# Reading a nanobody interface with a RidA family protein

Target, a RidA family protein from Actinomycetes: MTDQILTYATAPHPYTPAVAAGDLVFVSGRLGVKDGKFVDGGAAAEAKQALDNAERELASFGLDLTHLVKATIFLADIEDLQPVNQVYMAAVPEPRPARSCVAVAELPFGGLVEIELIASRTKQG

Starting nanobody: DVQLVESGGGSVQAGGSLRLSCAASGKTDSIKIVGWFRQAPGKEREGVAAGFVAGDRAYYADSVKGRFTVSLDNAENTVYLQMNSLKPEDTALYYCAALLDAEHALDPFYGYDYWGQGTQVTVSS

Folding the sequences together gives this model.
Amino acid sequence: MTDQILTYATAPHPYTPAVAAGDLVFVSGRLGVKDGKFVDGGAAAEAKQALDNAERELASFGLDLTHLVKATIFLADIEDLQPVNQVYMAAVPEPRPARSCVAVAELPFGGLVEIELIASRTKQG
Amino acid sequence: DVQLVESGGGSVQAGGSLRLSCAASGKTDSIKIVGWFRQAPGKEREGVAAGFVAGDRAYYADSVKGRFTVSLDNAENTVYLQMNSLKPEDTALYYCAALLDAEHALDPFYGYDYWGQGTQVTVSS
């Protein structure tokens, strides 16, 4: 699985959903989308759904959120940091990965949260 | 499987308005995102607007923000592009397109599966 690439190829995309490179699995940023729309409930709800979506991608490699080594959280509004932290801490078990969290000018489709993850196949929980 | 037909194009003076329609037929339940694109002569096709069919949020290219609005009539399987304050630079062939996999769509203007034939918009100074 060192070179496995997970693709969703009904049409060309400018990115790959997830890529394994050696020990590391890089998961493209995920939005809080379910059933063809952003979930209701604001940034906290979108963060929870984004983590659920990313966890499904990790499962394709036999991994889960205990394998995370890095998380990057992009926010549309930095004021959402506290509610997003509450969701993140509930979902991501200790020891938690290294993390960046920043506000950006805009997210795709007008999303409130986007979460990018890097996991290690050999990380011990 | 999905057919898209644009209408509502035409000629208008600068500062005017037009409303484009995109009628969908076939397996319309599979459509999750509709996008509007345009192509001026000698230029590459560019994204104009995109929105989730099930949601009320839409994403707009910077050049059209505040002037263009996407709306949806689910009963008629039709998506509209309201174009206000039109400029000569908006002159182009306008296309609608449908995207089926909303959960993995991270770029609002790539990955579209089905395309219409286009409707011409001409804005004179």

The site consists mostly of target loops. The binder's CDR2 covers target Val33, Gly36 to Phe38, and Phe109, while its CDR3 reaches the target's N-terminal loop around Tyr15. Numbering is sequential along each chain, not by an antibody scheme.

None of these binders was made or assayed; all structures and outcomes are computed. Each trial mutates the parent sequence, meaning the best design so far.

## CDR3 and the target's N-terminal loop

Trial 1. Binder Asp107 grazes target Pro14, Tyr15 and Phe109. Is binding preserved in the D107R variant?

Prediction: No, it is reduced. No reliable pose emerges, so contacts cannot explain the loss.

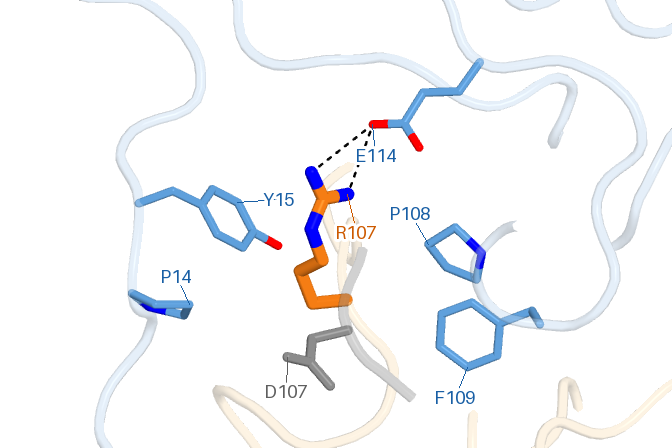
D107R near target Pro14, Tyr15 and Phe109, with the old side chain gray, the new one orange and target residues blue. Dashes in these pictures mark polar contacts in a single prediction; the text counts only contacts that most of the models share.

Trial 2. Binder Asp113 hydrogen-bonds to target Thr10. Would D113S be expected to raise or lower binding?

Prediction: Neither; binding is likely unchanged, and the parent sequence stays. Serine loses the bond and only brushes target Ala11, suggesting that the bond contributes little.

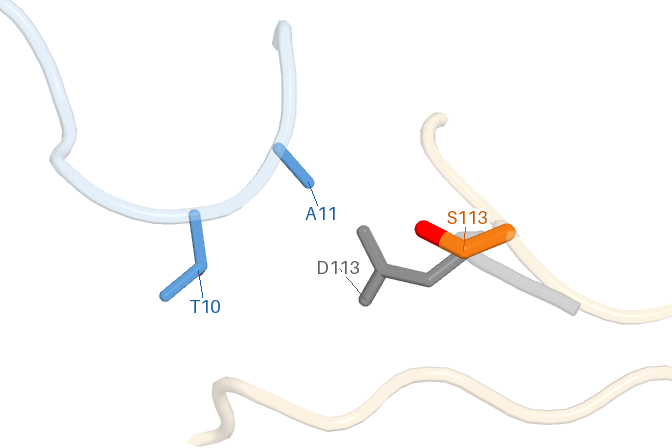
D113S beside target Thr10 and Ala11.

Trial 3. Binder Ala105 rests against target Phe109. Does A105Y weaken the interaction?

Prediction: No, the interaction tightens, and A105Y is kept. Tyrosine hydrogen-bonds to target Thr7 and the Tyr8 backbone, and nestles among Tyr8, Ala9, His13, Tyr15 and Pro17. Its ring probably fills space that alanine cannot reach, with the hydroxyl anchoring the tip.

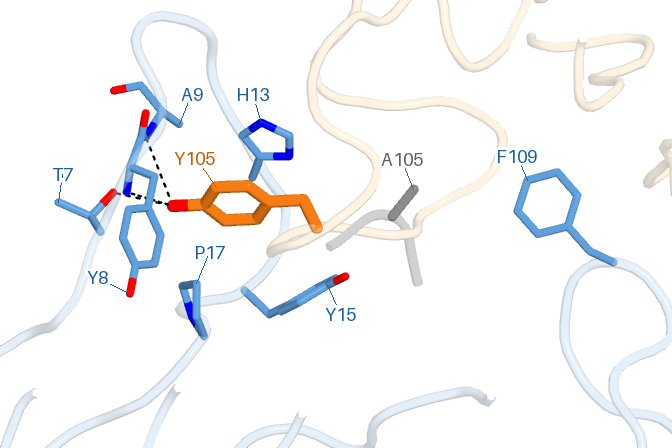
A105Y with target Thr7, Tyr8, His13, Tyr15 and Phe109.

Trial 4. Binder His104 touches target Tyr8, hydrogen-bonds to Glu57 and makes a backbone hydrogen bond with Arg30. Is binding preserved in H104W?

Prediction: No, it is reduced. Tryptophan lies against target Arg30, Asn53, Arg56 and Glu57, but the Glu57 bond disappears, as do binder Tyr105's bonds to target Thr7 and Tyr8. The larger ring may unseat its neighbor.

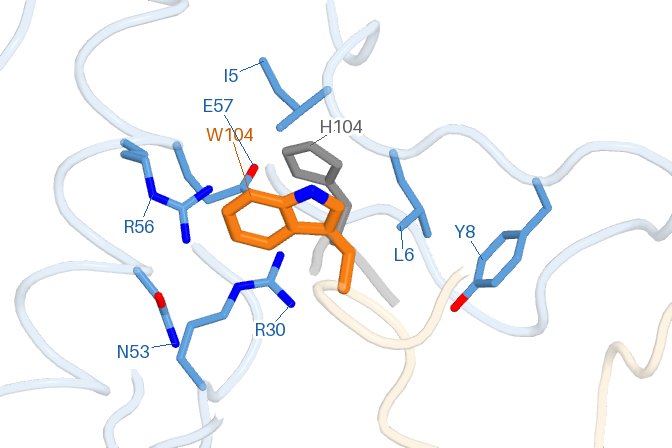
H104W among target Tyr8, Arg30, Asn53, Arg56 and Glu57.

## CDR2 and target Phe109

Trial 5. Binder Ala58 scarcely reaches target Phe109. Would A58R raise or lower binding?

Prediction: Neither, most likely, so the parent sequence stays. Arginine makes the same marginal contact, suggesting that this side chain has little to engage.

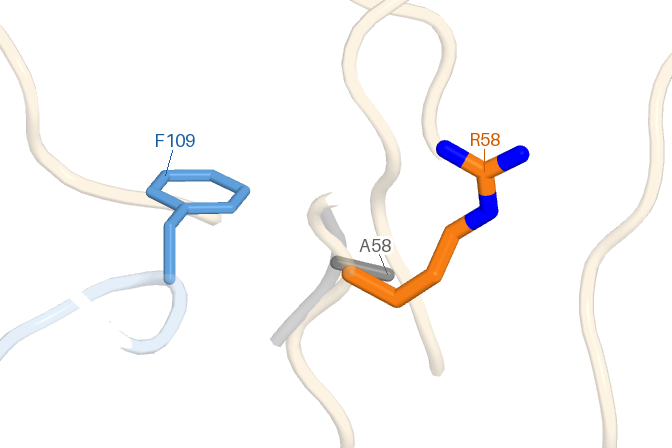
A58R near target Phe109.

Trial 6. Binder Tyr59 leans on target Pro108 and Phe109. Does Y59S weaken the interaction?

Prediction: No, it tightens, and Y59S is carried forward. Serine hydrogen-bonds to the backbone of target Phe109, and binder Pro108 gains contact with target Pro108. A small polar residue may let this target loop settle closer.

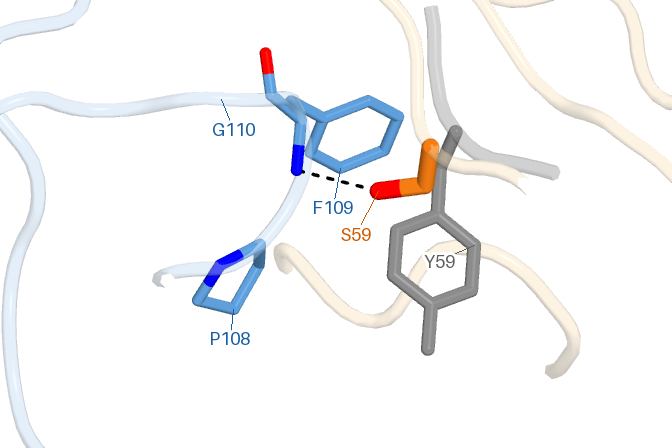
Y59S beside target Pro108, Phe109 and Gly110.

## The center of the site and its flanks

Trial 7. Binder Leu106 contacts target Leu31 and Val33 and makes a backbone hydrogen bond with Tyr15. Is binding preserved in L106V?

Prediction: No, it is reduced. Valine keeps the bond and touches target Tyr15 and Leu31 but misses Val33, while binder Tyr105 loses its bond to target Thr7. Valine is probably too short for this hydrophobic patch.

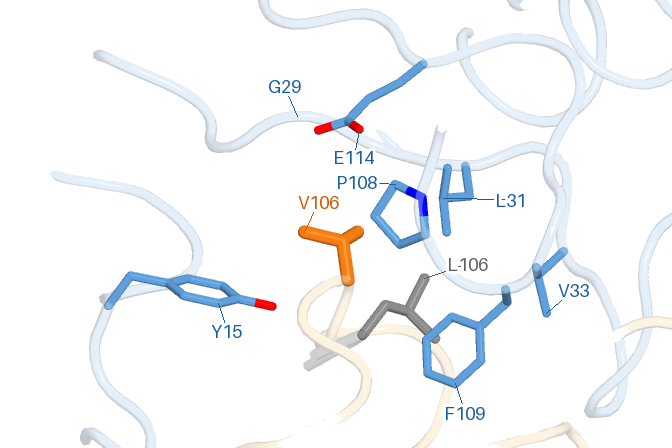
L106V among target Tyr15, Leu31 and Val33.

Trial 8. Binder Leu99 has no consistent contact with the target. Would L99R raise or lower binding?

Prediction: Raise it, most likely, and L99R joins the parent sequence. Arginine reaches target His13, and binder Leu106 gains contact with target Gly29, Arg30 and Pro108, although binder His104 loses hydrogen bonds. The benefit could come from the longer reach or from a resettling of CDR3.

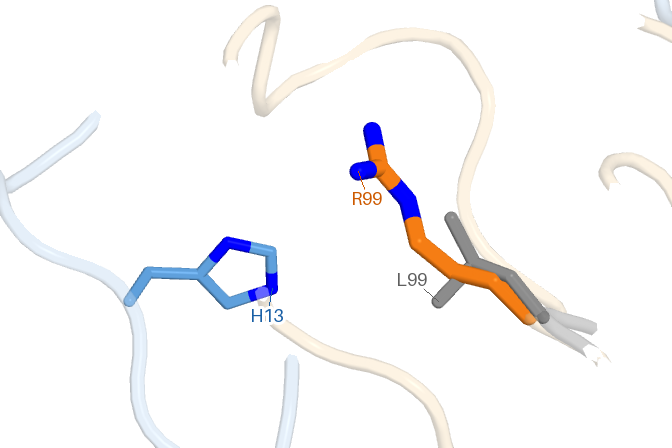
L99R beside target His13.

Trial 9. Binder Ile33, in CDR1, meets target Phe109, and binder Tyr110 covers target Pro14. Does I33V/Y110L weaken the interaction?

Prediction: Yes, it weakens. Both smaller residues keep their partners, but binder Asp107 loses contact with target Pro14, and binder Gly111 loses its backbone hydrogen bond to target Pro12. Looser packing is plausible, though neither mutation can be blamed individually.

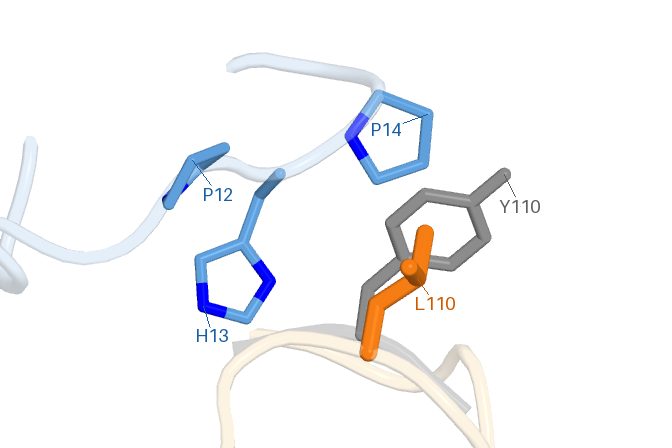
Y110L with target Pro12, His13 and Pro14.

Trial 10. Binder Ala58 skims target Phe109 and Gly110, while binder Leu106 now contacts target Gly29, Arg30, Leu31, Pro108 and Glu114. Is binding preserved in A58R/L106F?

Prediction: Preserved and improved, so both are kept. Phenylalanine retains the backbone bond with target Tyr15 and sits against Arg30, Leu31 and Val33. Binder Ala50, Arg57 and Ser59 gain packing against target Phe109, while binder Arg99 leaves target His13. Binder Arg58 remains marginal, and A58R alone was neutral in an earlier parent sequence, so the larger hydrophobic residue at 106 is the likelier cause, though it is not tested alone.

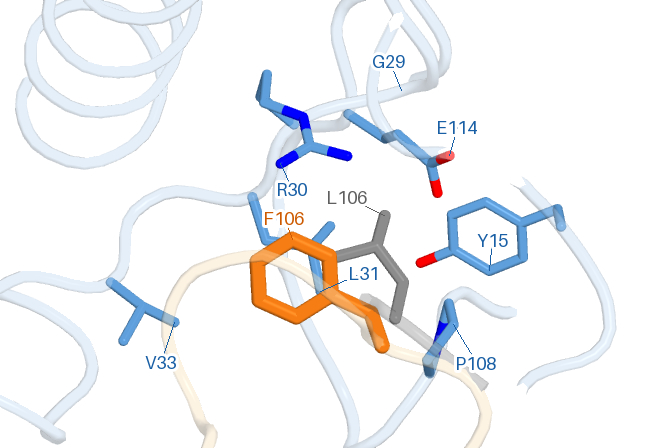
L106F among target Tyr15, Arg30, Leu31 and Val33.

## CDR3 between the target's His13 and Gly36 loops

Trial 11. Binder Tyr105 lies in the target's N-terminal loop, hydrogen-bonded to Thr7 and Tyr8. Would Y105K raise or lower binding?

Prediction: Lower it sharply, most likely. Lysine touches only target His13, and binder His104 and Gly111 lose backbone bonds. A flexible, charged chain seems a poor substitute for a broad ring.

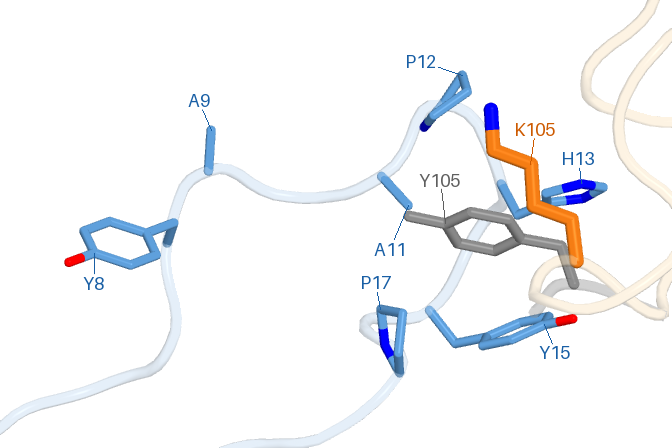
Y105K with target Tyr8, His13, Tyr15 and Pro17.

Trial 12. Binder Tyr105 also presses its ring against target Tyr8, Ala9, His13, Tyr15 and Pro17. Does Y105L weaken the interaction?

Prediction: Yes, it weakens. Leucine contacts target His13, Pro14 and Tyr15 but cannot make tyrosine's hydrogen bonds. Hydrophobic bulk apparently supplies only part of what this position needs.

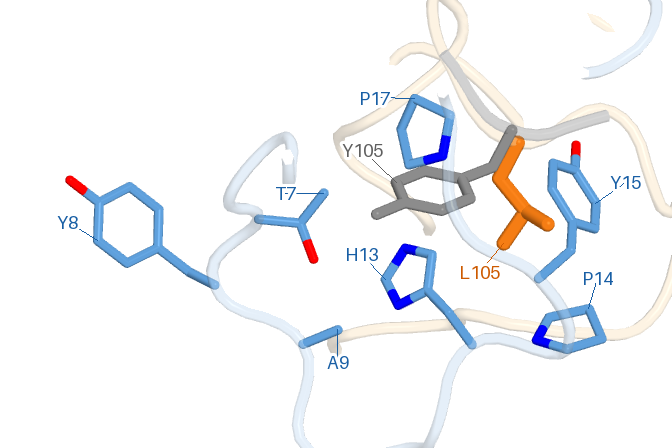
Y105L with target Thr7, His13, Pro14 and Tyr15.

Trial 13. Binder Gly111 shares a backbone-to-backbone hydrogen bond with target Pro12. Is binding preserved in G111P?

Prediction: No, it is greatly reduced. Proline touches target Ala9 and His13, but the bond is gone and the binder shifts on the target. Proline lacks a backbone NH and restricts loop shape, either of which could account for this.

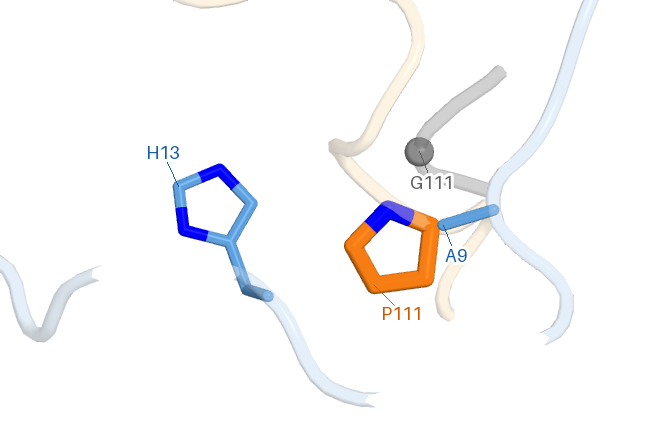
G111P near target Ala9 and His13, with the old binder overlaid on the new pose.

Trial 14. Binder Tyr105 engages the target loop from Thr7 to Pro17, whereas binder Tyr112 only grazes target Ala11. Would Y105S/Y112W raise or lower binding?

Prediction: Lower it greatly, most likely. Serine hydrogen-bonds to target His13 and touches Tyr15, losing tyrosine's other partners, while tryptophan stays peripheral. The other mutations at 105 point to the missing ring, but a cost from Y112W cannot be excluded.

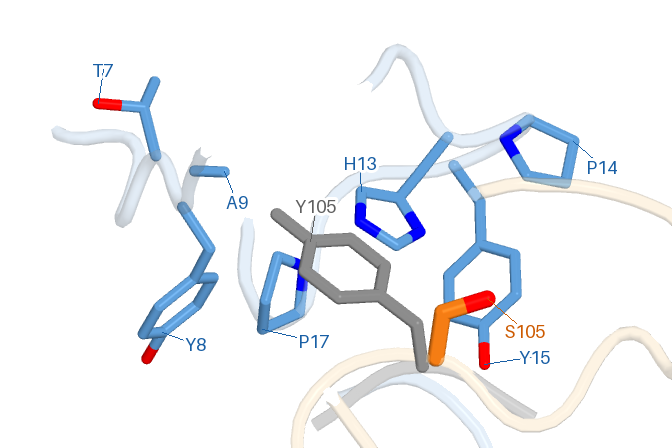
Y105S with target Thr7, Tyr8, His13 and Tyr15.

Trial 15. Binder Ala102 lightly contacts target Val33 and Gly36. Does A102E weaken the interaction?

Prediction: Yes, severely. There is no dependable pose to inspect, so crowding or repulsion from target Asp35 remains conjecture.

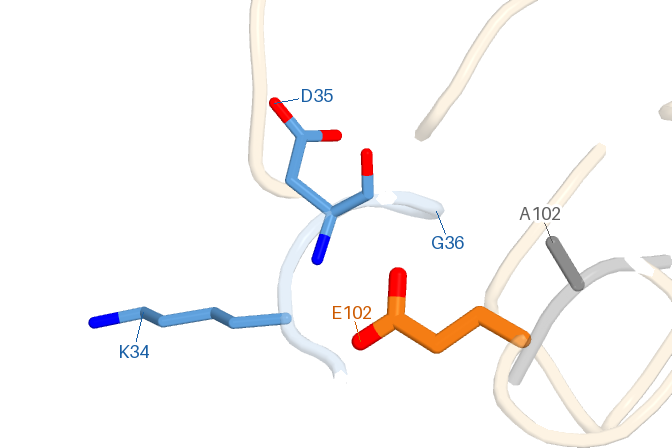
A102E near target Lys34, Asp35 and Gly36.

## The whole interface

The best design carries A58R/Y59S/L99R/A105Y/L106F. Its interface is confidently modelled, and it is predicted to bind far better than the starting nanobody.

Final sequence: DVQLVESGGGSVQAGGSLRLSCAASGKTDSIKIVGWFRQAPGKEREGVAAGFVAGDRRSYADSVKGRFTVSLDNAENTVYLQMNSLKPEDTALYYCAARLDAEHYFDPFYGYDYWGQGTQVTVSS

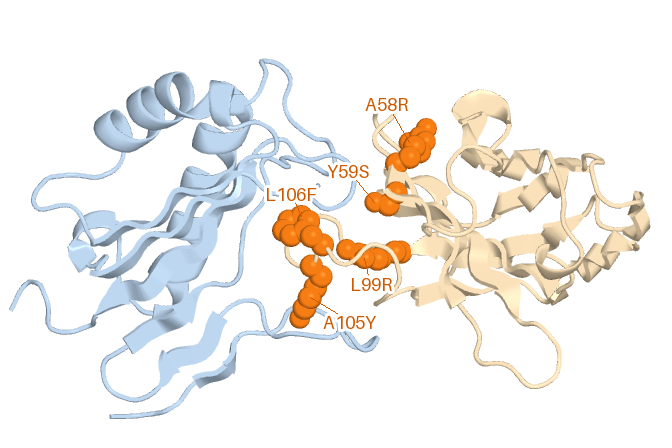
The final complex, with the target pale blue, the binder pale orange and the mutated side chains as orange spheres.

The predictions favor a CDR3 with tyrosine at 105, giving the target's N-terminal loop both a ring and hydrogen bonds, and a large hydrophobic residue at 106, against target Leu31 and Val33. They also favor histidine at 104, glycine at 111 and arginine at 99, although that arginine's direct contact does not persist.

Around target Phe109, the models prefer a small hydrogen-bonding residue at binder position 59, alongside packing from binder Ile33, Ala50, Phe52 and Pro108. Salt bridges from binder Arg57 and Lys65 to target Glu46 and Glu106, respectively, are present but unprobed. Binder positions 58 and 113 appear tolerant.

In the binder, the predictions argue against replacing Tyr105, shortening residue 106 or shrinking 33 and 110 together, and against glutamate at 102, tryptophan at 104, arginine at 107 or proline at 111.